# Designing an antibody Fv against a DUF721 domain-containing protein

The target, a DUF721 domain-containing protein from Flavobacteriales: MSKRNSNQTTLKEAIDRLLQAYKLKGKMQELDIVSSWEQIMGRTIAKRTKDLYIKDKVLVVKLDSSVLREELQMGKSKIIELINQHAGEEVVNEIILK

The starting Fv, numbered sequentially along each chain: VH: QVHLQQSGAELMKPGASVKISCKATGYSFNNQYMEWVKQRPGHGLEWLGEIHPALNIKHYNEKFKGKATFTTDTSSNTAYMQLSSLTSEDSAVYYCSRYYVKDEDYYWGQGTSVTVSS VL: DIVMTQATPSIPVTPGESVSISCRSNKSLLDKNGINDLYWFLQRPGQSPRLLIFRASNRASGVPDRFSGSGSGTAFTLRISRVEAADVGIYFCLQTLELPLTFGAGTKLELK

The two are predicted to dock like this:
């Protein structure tokens, strides 16, 4: 069946382009969340945040305050909701506090 | 358009408690900190602290911890500050305020005057 | 706590003059990103404070360009060119680098 490569290749190429465009959009939204961390969480938490990044929809937050880590741990689901509301779609589905 | 509407002036006796309200309109109340500030003649402006309505995270100026208590009612978009065990030192104008980093704006309520009779 | 000092409690001015208001901190207000966490407010008689300048040098929305902020680290200046009657009031600086947030004592601008 020599035909499979022509039609399946064309569909595969279209799907690949859509996936690449979606990945780029997702990366831009991740960068927007990181750059907007103070707006989302406020100055107090932002100033205590030593490092912040998103990988595979996991937000990693490094804090220099154990009290703030405990507070944020108890509110993880609400933090995820706030972040995704800011983004307008699901960008984060898990938080790791360090 | 952002607006912070505070409750009216209060005349109080020493030892009593008072609760000041701040109703927010024109922005997403649940997702932003509300701050509280005290203004007394001769003492300038003093930051009392802040509360995040959705997360219920509170940060108090240590000087006012135990004096001021912050709460919110997210169904009515209203922040509250309670002052306990009032003394003449608590006579002041109290403001609610909100900083919004995206627009780089501070919005302030009109202020609530609390007078504690000596 | 970070101490904010406005050494001049009052400045008398004539409309049309230029004036500078000073604010100093006992600790550098540069944050880890190189941004000065310093804000300027005006409180006109009988009114709530209004933001003029954020992050030391940026004018807030709707603030006339005759207001400008400068300085870095521990020393900051608010300059007002061509003072108008509406500029009368008390000018406060605020640091947001550390909790508790702290204000300067204020500098009152008065017409002669």
């Amino acid at each position: 069946m020599s035909k499979r490569n022509s039609n399946q290749t064309t569909l595969k190429e279209a799907i690949d382009r859509l996936l690449q465009a979606y990945k780029l959009k997702g990366k831009m939204q991740e960068l927007d969340i990181v750059s907007s961390w103070e707006q989302i969480m406020g100055r107090t938490i932002a100033k205590r945040t030593k490092d912040l990044y998103i990988k595979d929809k996991v937000l990693v937050v490094k804090l220099d305050s154990s009290v703030l880590r405990e507070e944020l741990q108890m509110g993880k689901s609400k933090i995820i909701e706030l972040i995704n509301q800011h983004a307008g779609e699901e960008v984060v589905n898990e938080i790791i506090l360090k | 358009q952002v607006h912070l509407q505070q409750s009216g002036a209060e005349l109080m006796k020493p030892g009593a408690s008072v609760k000041i309200s701040c109703k927010a309109t024109g922005y997403s109340f649940n997702n932003q900190y509300m701050e509280w500030v005290k203004q007394r003649p001769g003492h300038g402006l003093e930051w009392l602290g802040e509360i995040h309505p959705a997360l219920n995270i509170k940060h108090y100026n240590e000087k006012f911890k135990g004096k001021a208590t912050f709460t919110t009612d997210t169904s009515s978009n209203t922040a509250y500050m309670q002052l306990s065990s009032l003394t003449s030192e608590d006579s002041a104008v109290y403001y609610c305020s909100r900083y919004y980093v995206k627009d780089e704006d501070y919005y302030w309520g009109q202020g609530t005057s609390v007078t504690v009779s000596s | 706590d970070i101490v904010m000092t406005q050494a001049t409690p009052s400045i008398p001015v004539t409309p049309g003059e230029s004036v500078s208001i000073s604010c100093r901190s006992n600790k550098s207000l540069l944050d880890k990103n190189g941004i000065n966490d310093l804000y300027w407010f005006l409180q006109r008689p009988g009114q709530s404070p209004r933001l003029l300048i954020f992050r030391a040098s940026n004018r807030a929305s709707g603030v006339p360009d005759r207001f400008s902020g400068s300085g870095s680290g521990t020393a900051f200046t608010l300059r007002i060119s061509r003072v108008e009657a509406a500029d009368v009031g008390i000018y406060f600086c605020l640091q947001t680098l550390e909790l508790p947030l702290t204000f300067g004592a204020g500098t009152k601008l008065e017409l002669k």

All structures and binding effects here are predictions drawn from modelled interfaces, not measurements.

## The antibody around target R43 and T44

Would you expect heavy-chain E50→H to help this binder engage the target?

No, it is predicted to hinder engagement. E50, in CDR-H2, hydrogen-bonds to target T44, while the histidine variant has no reliably modelled pose. A carboxylate readily accepts a hydrogen bond from a threonine hydroxyl, and the ring may not reproduce that geometry. The starting design remains the current lead.

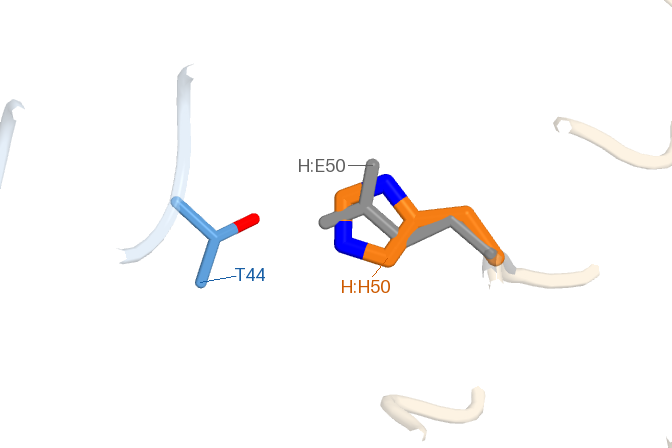
Heavy-chain E50→H near target T44, laid onto the earlier pose, with the old side chain gray, the new one orange and target residues blue. The close-ups each come from a single predicted structure, whose polar contacts are dashed; the description keeps to bonds found in a majority of the models.

How would you describe the impact of heavy-chain Y99→G on binding?

Negligible, according to the prediction. This CDR-H3 tyrosine lies against target R43, and glycine makes no lasting contact. The ring apparently contributes little on its own, and the lead is unchanged.

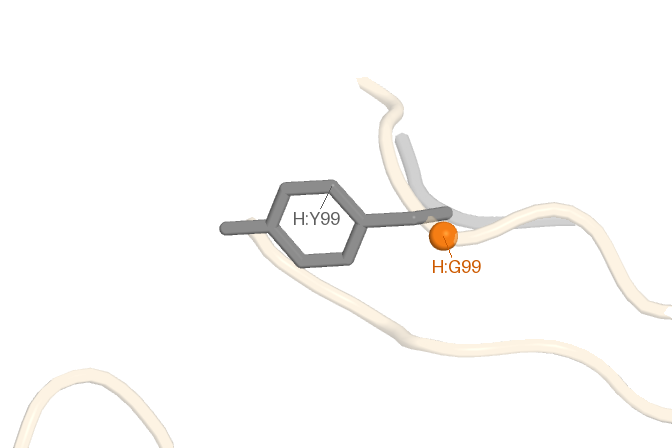
Heavy-chain Y99→G, with the old binder laid onto the new pose and no target residue close enough to draw.

If heavy-chain Y106→D were built, would it beat the current lead at binding?

Probably not; they are predicted to be even. Y106, also in CDR-H3, hydrogen-bonds to target R43. Aspartate could pair with arginine in principle, but this short side chain finds no stable contact. Heavy-chain H52 gains a hydrogen bond to the backbone of target I40, perhaps offsetting the loss. Y106 stays.

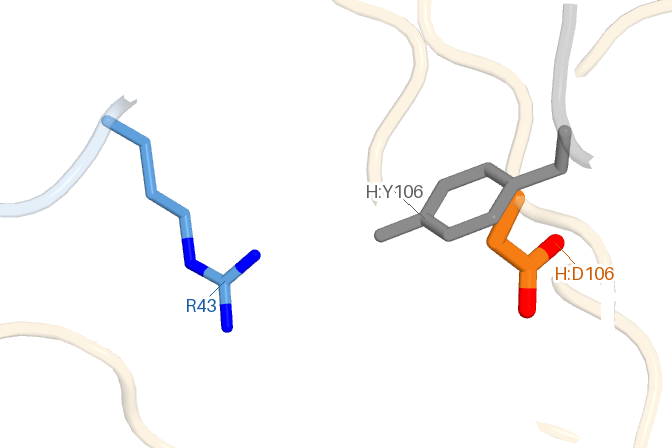
Heavy-chain Y106→D beside target R43.

## Heavy-chain position 55 and the target's helices

What does heavy-chain L55→Y do to binding strength?

Predicted binding strength decreases. L55, in CDR-H2, nestles among target M41, K78, I79 and L82, and with tyrosine the complex cannot be placed with confidence. The larger, polar-tipped ring may fit this mostly hydrophobic patch poorly, so leucine stays.

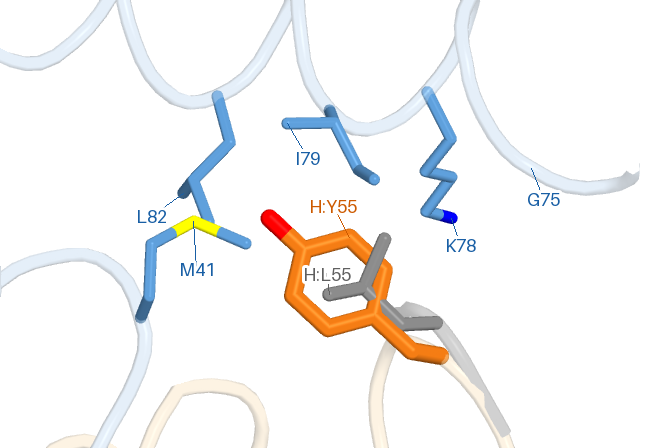
Heavy-chain L55→Y among target M41, G75, K78, I79 and L82.

Does heavy-chain L55→E make a better, worse or equivalent binder?

A much worse one in the model, with no dependable pose. Target K78 offers a possible charge partner, but glutamate would also bring a carboxylate against M41, I79 and L82. Shielding that charge from water is probably costly, and the replacement is dropped.

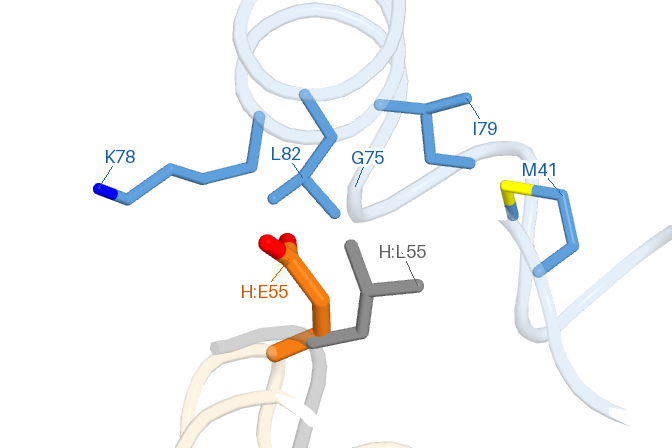
Heavy-chain L55→E among target M41, G75, K78, I79 and L82.

## The CDR loops along target E38 to K47

Should heavy-chain V101→A help the antibody engage its target?

Yes, it is expected to help. Valine in CDR-H3 rests against target E38 and Q39, whereas alanine keeps only E38. Heavy-chain Q32 gains a hydrogen bond to the Q39 backbone, and heavy-chain Y106 now lies against R43. Some packing is lost, between heavy-chain Y33 and target G42, heavy-chain L55 and target L82, and light-chain L99 and target T44.

A smaller side chain may let the neighbouring loops settle more favorably on the helix. This design becomes the current lead.

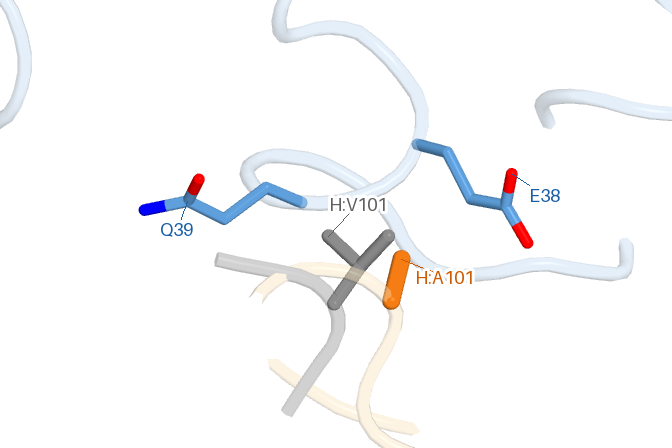
Heavy-chain V101→A beside target E38 and Q39.

How does heavy-chain A101→H affect binding?

Negatively, the model suggests. Histidine reaches Q39 as well as E38, and packing on target G42 and T44 is gained elsewhere. However, heavy-chain Q32 loses its bond to the Q39 backbone, and heavy-chain Y33 leaves T44 and I45. As with valine, the extra bulk seems unhelpful, so alanine stays.

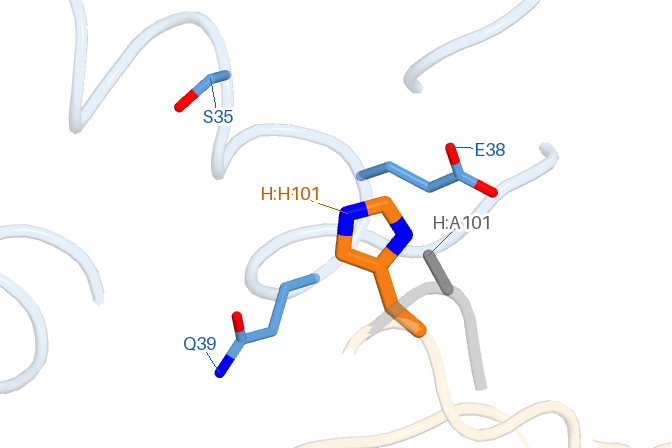
Heavy-chain A101→H near target S35, E38 and Q39.

Would a variant with heavy-chain E50→K outdo the current lead?

Probably not; its predicted binding falls far short. Glutamate both hydrogen-bonds to and packs against target T44, while lysine yields no trustworthy pose. Lysine cannot accept that bond and would put a positive charge near target R43, which may explain the size of the loss. E50 is kept.

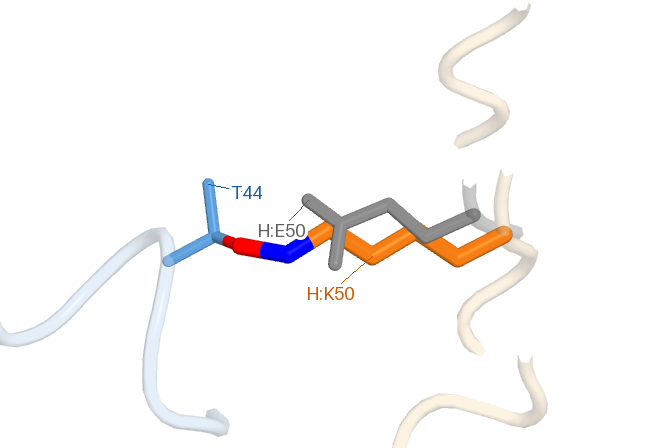
Heavy-chain E50→K beside target T44.

What happens to binding strength with heavy-chain K102→E + light-chain Y39→K + light-chain L97→K?

It is computed to decrease. In CDR-H3, position 102 goes from packing on target Q39 to grazing it. In CDR-L1, position 39 loses its faint contact with R43, and in CDR-L3, position 97 only brushes K47 before and after.

The backbone of light-chain T96 gains a hydrogen bond to K47, but T96 and heavy-chain Y106 stop packing on R43, and light-chain R55 loses its salt bridge to target E38. New lysines near R43 and K47 may be unfavorable, though no single replacement can be blamed. None is kept.

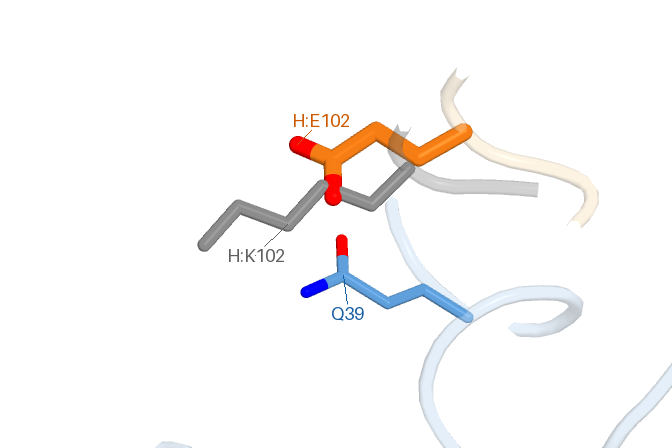
Heavy-chain K102→E beside target Q39.

Is the binder better, worse or equivalent with heavy-chain Y99→I + heavy-chain Y106→G + light-chain L97→F?

Far worse by prediction, and its pose is uncertain. In the lead, both tyrosines contact target R43, and L97 skims K47. Each tyrosine could be replaced alone in the starting design, so losing both may be too much, but the new phenylalanine could also be responsible. The lead stands.

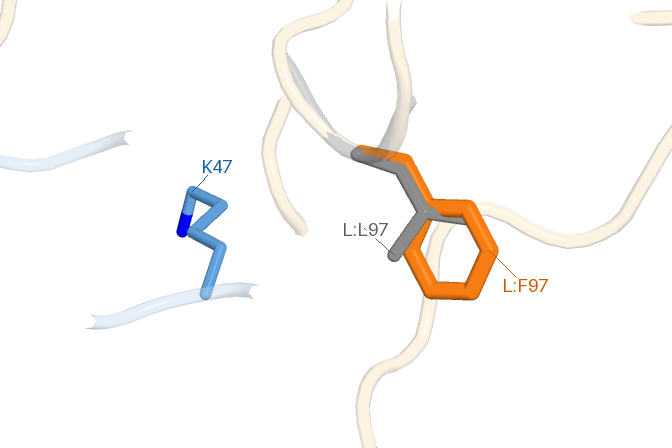
Light-chain L97→F near target K47, laid onto the earlier pose.

Would you expect heavy-chain A101→S to improve engagement?

No, modelled engagement seems unaffected. Serine sits against target E38 as alanine does. Heavy-chain L55 gains packing on M41 and L82, and heavy-chain Y33 trades T44 and I45 for G42.

The bond from heavy-chain Q32 to the Q39 backbone disappears here too, so that loss alone cannot explain the histidine result. Small size looks like the better guide at position 101. Alanine is retained.

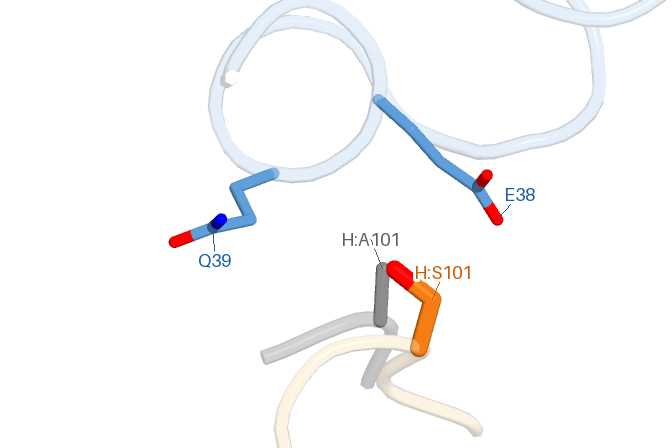
Heavy-chain A101→S beside target E38 and Q39.

How would you describe the effect of heavy-chain Y99→L + light-chain L99→H + light-chain L101→G?

Most likely negative for predicted binding. The heavy-chain leucine still lies against target R43. In CDR-L3, histidine turns a marginal contact with T44 into packing, while glycine gives up a marginal one with R43.

Elsewhere, heavy-chain K102 leaves Q39, heavy-chain Y106 stops packing on R43, and the salt bridge from light-chain R55 to E38 breaks. These losses may outweigh the gain, but they cannot be traced to one replacement. The lead is unchanged.

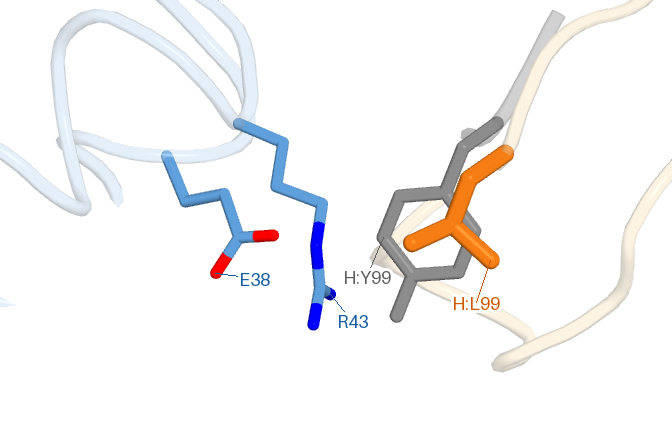
Heavy-chain Y99→L near target E38 and R43.

## The heavy-chain loops beside target Q39 and I40

If heavy-chain N31→I + Y100→D + K102→E were built, would it bind better than the current lead?

Most likely yes, going by the prediction. In CDR-H1, position 31 moves from target L82 to Q39 and I40, where isoleucine offers a nonpolar surface. In CDR-H3, Y100 has no stable contact in the lead, but aspartate hydrogen-bonds to Q39. E102 keeps the lysine's packing on Q39 and adds a hydrogen bond through its own backbone.

Heavy-chain Q32 also bonds to Q39, H52 bonds to the I40 backbone and Y33 regains G42, although E50 stops packing on T44. The credit belongs to the set, especially since K102→E also appeared in a design predicted to be weaker. All three replacements enter the new lead.

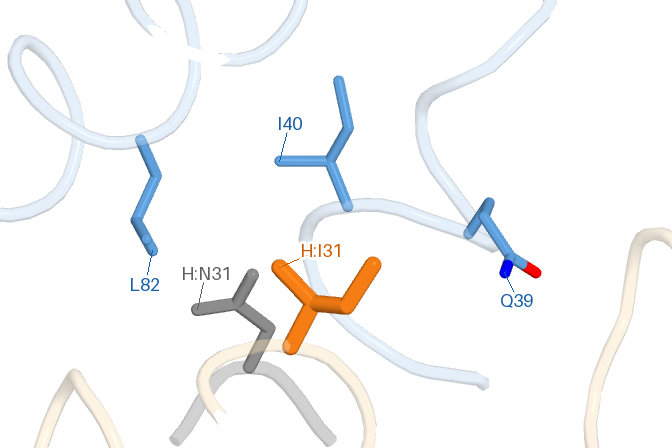
Heavy-chain N31→I near target Q39, I40 and L82.

What is the impact of heavy-chain D100→E + A101→G + Y106→R on binding strength?

Predicted strength drops sharply, and no convincing pose emerges. In the lead, D100 and the A101 backbone hydrogen-bond to target Q39, A101 touches E38, and Y106 holds R43. Glutamate may overreach, glycine may loosen the loop, and arginine may repel R43, but these effects cannot be separated. All three are set aside.

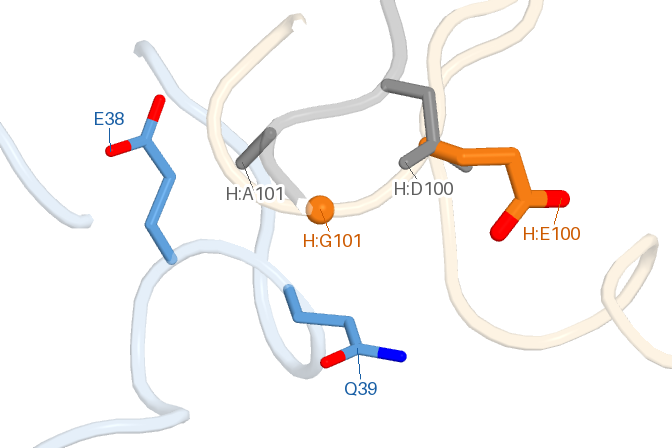
Heavy-chain A101→G + D100→E beside target E38 and Q39.

Does heavy-chain Q32→G give a better, worse or equivalent binder?

A far better one, as modelled. This CDR-H1 glutamine packs on and hydrogen-bonds to target Q39. With glycine, the antibody's backbone bonds directly to the backbones of Q39 and I40, while heavy-chain Y33 loses its contact with I45. Removing the side chain probably lets the loop approach closely or bend in a way glutamine resists. This design takes the lead.

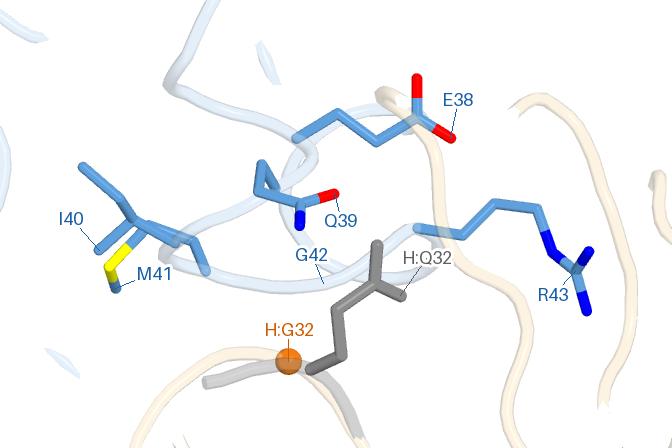
Heavy-chain Q32→G along target E38, Q39, I40, M41, G42 and R43.

## CDR-H2 and the patch around target I79

Would heavy-chain L55→K help this binder engage the target?

No, it is predicted to hinder engagement severely. Leucine lies against target M41, K78, I79 and L82, and the lysine variant has no credible pose. Both charges fare badly here, suggesting that the patch needs a nonpolar partner, and lysine may also repel K78. L55 stays.

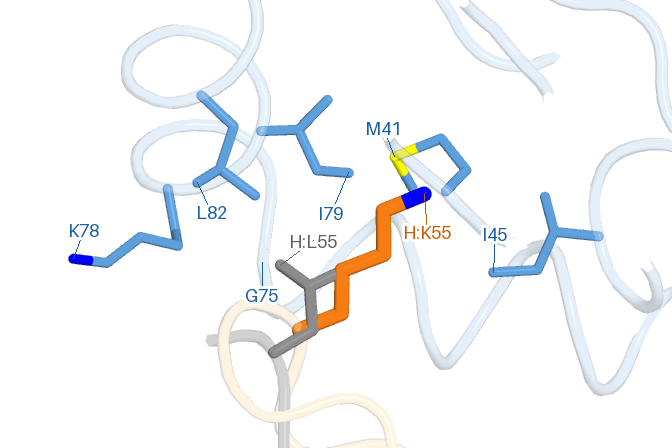
Heavy-chain L55→K among target M41, I45, G75, K78, I79 and L82, laid onto the earlier pose.

## The overall best design and the target's preferences

The best design carries heavy-chain N31→I + Q32→G + Y100→D + V101→A + K102→E, with the light chain unchanged. Its interface is confidently modelled, and it is predicted to bind far better than the starting Fv.

Its sequence: VH: QVHLQQSGAELMKPGASVKISCKATGYSFNIGYMEWVKQRPGHGLEWLGEIHPALNIKHYNEKFKGKATFTTDTSSNTAYMQLSSLTSEDSAVYYCSRYDAEDEDYYWGQGTSVTVSS VL: DIVMTQATPSIPVTPGESVSISCRSNKSLLDKNGINDLYWFLQRPGQSPRLLIFRASNRASGVPDRFSGSGSGTAFTLRISRVEAADVGIYFCLQTLELPLTFGAGTKLELK

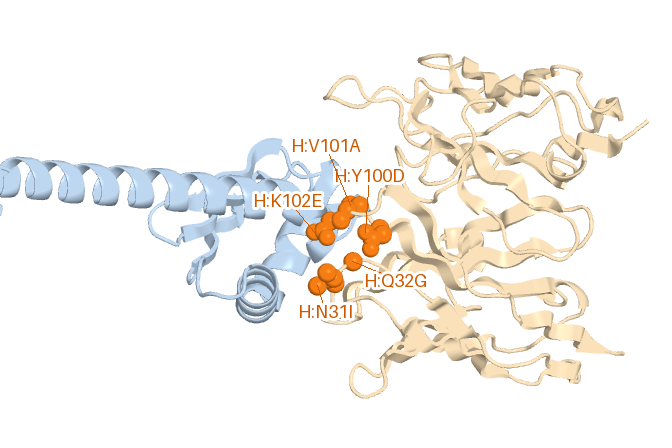
The whole final complex, with the target pale blue, the binder pale orange and side chains that differ from the start as orange spheres.

At target E38 to I40, the predictions favor close approach and backbone hydrogen bonds, with glycine at heavy-chain 32 and alanine or serine at heavy-chain 101. Heavy-chain I31, D100 and E102 are favored as a group, and E102 also reaches target H86.

The patch of target M41, K78, I79 and L82 prefers leucine at heavy-chain 55, and target T44 prefers glutamate at heavy-chain 50. The best model also pairs acids with the target's basic residues: heavy-chain E35 with R43, and light-chain D31 and D37 with K47, though these acids were never replaced. Heavy-chain Y99 and Y106 flank R43, and each seems replaceable alone.

The predictions argue against charge or a bulky aromatic ring at heavy-chain 55, histidine or lysine at heavy-chain 50, and bulk at heavy-chain 101. More tentatively, they discourage removing both tyrosines together or adding positive charge near target R43 and K47.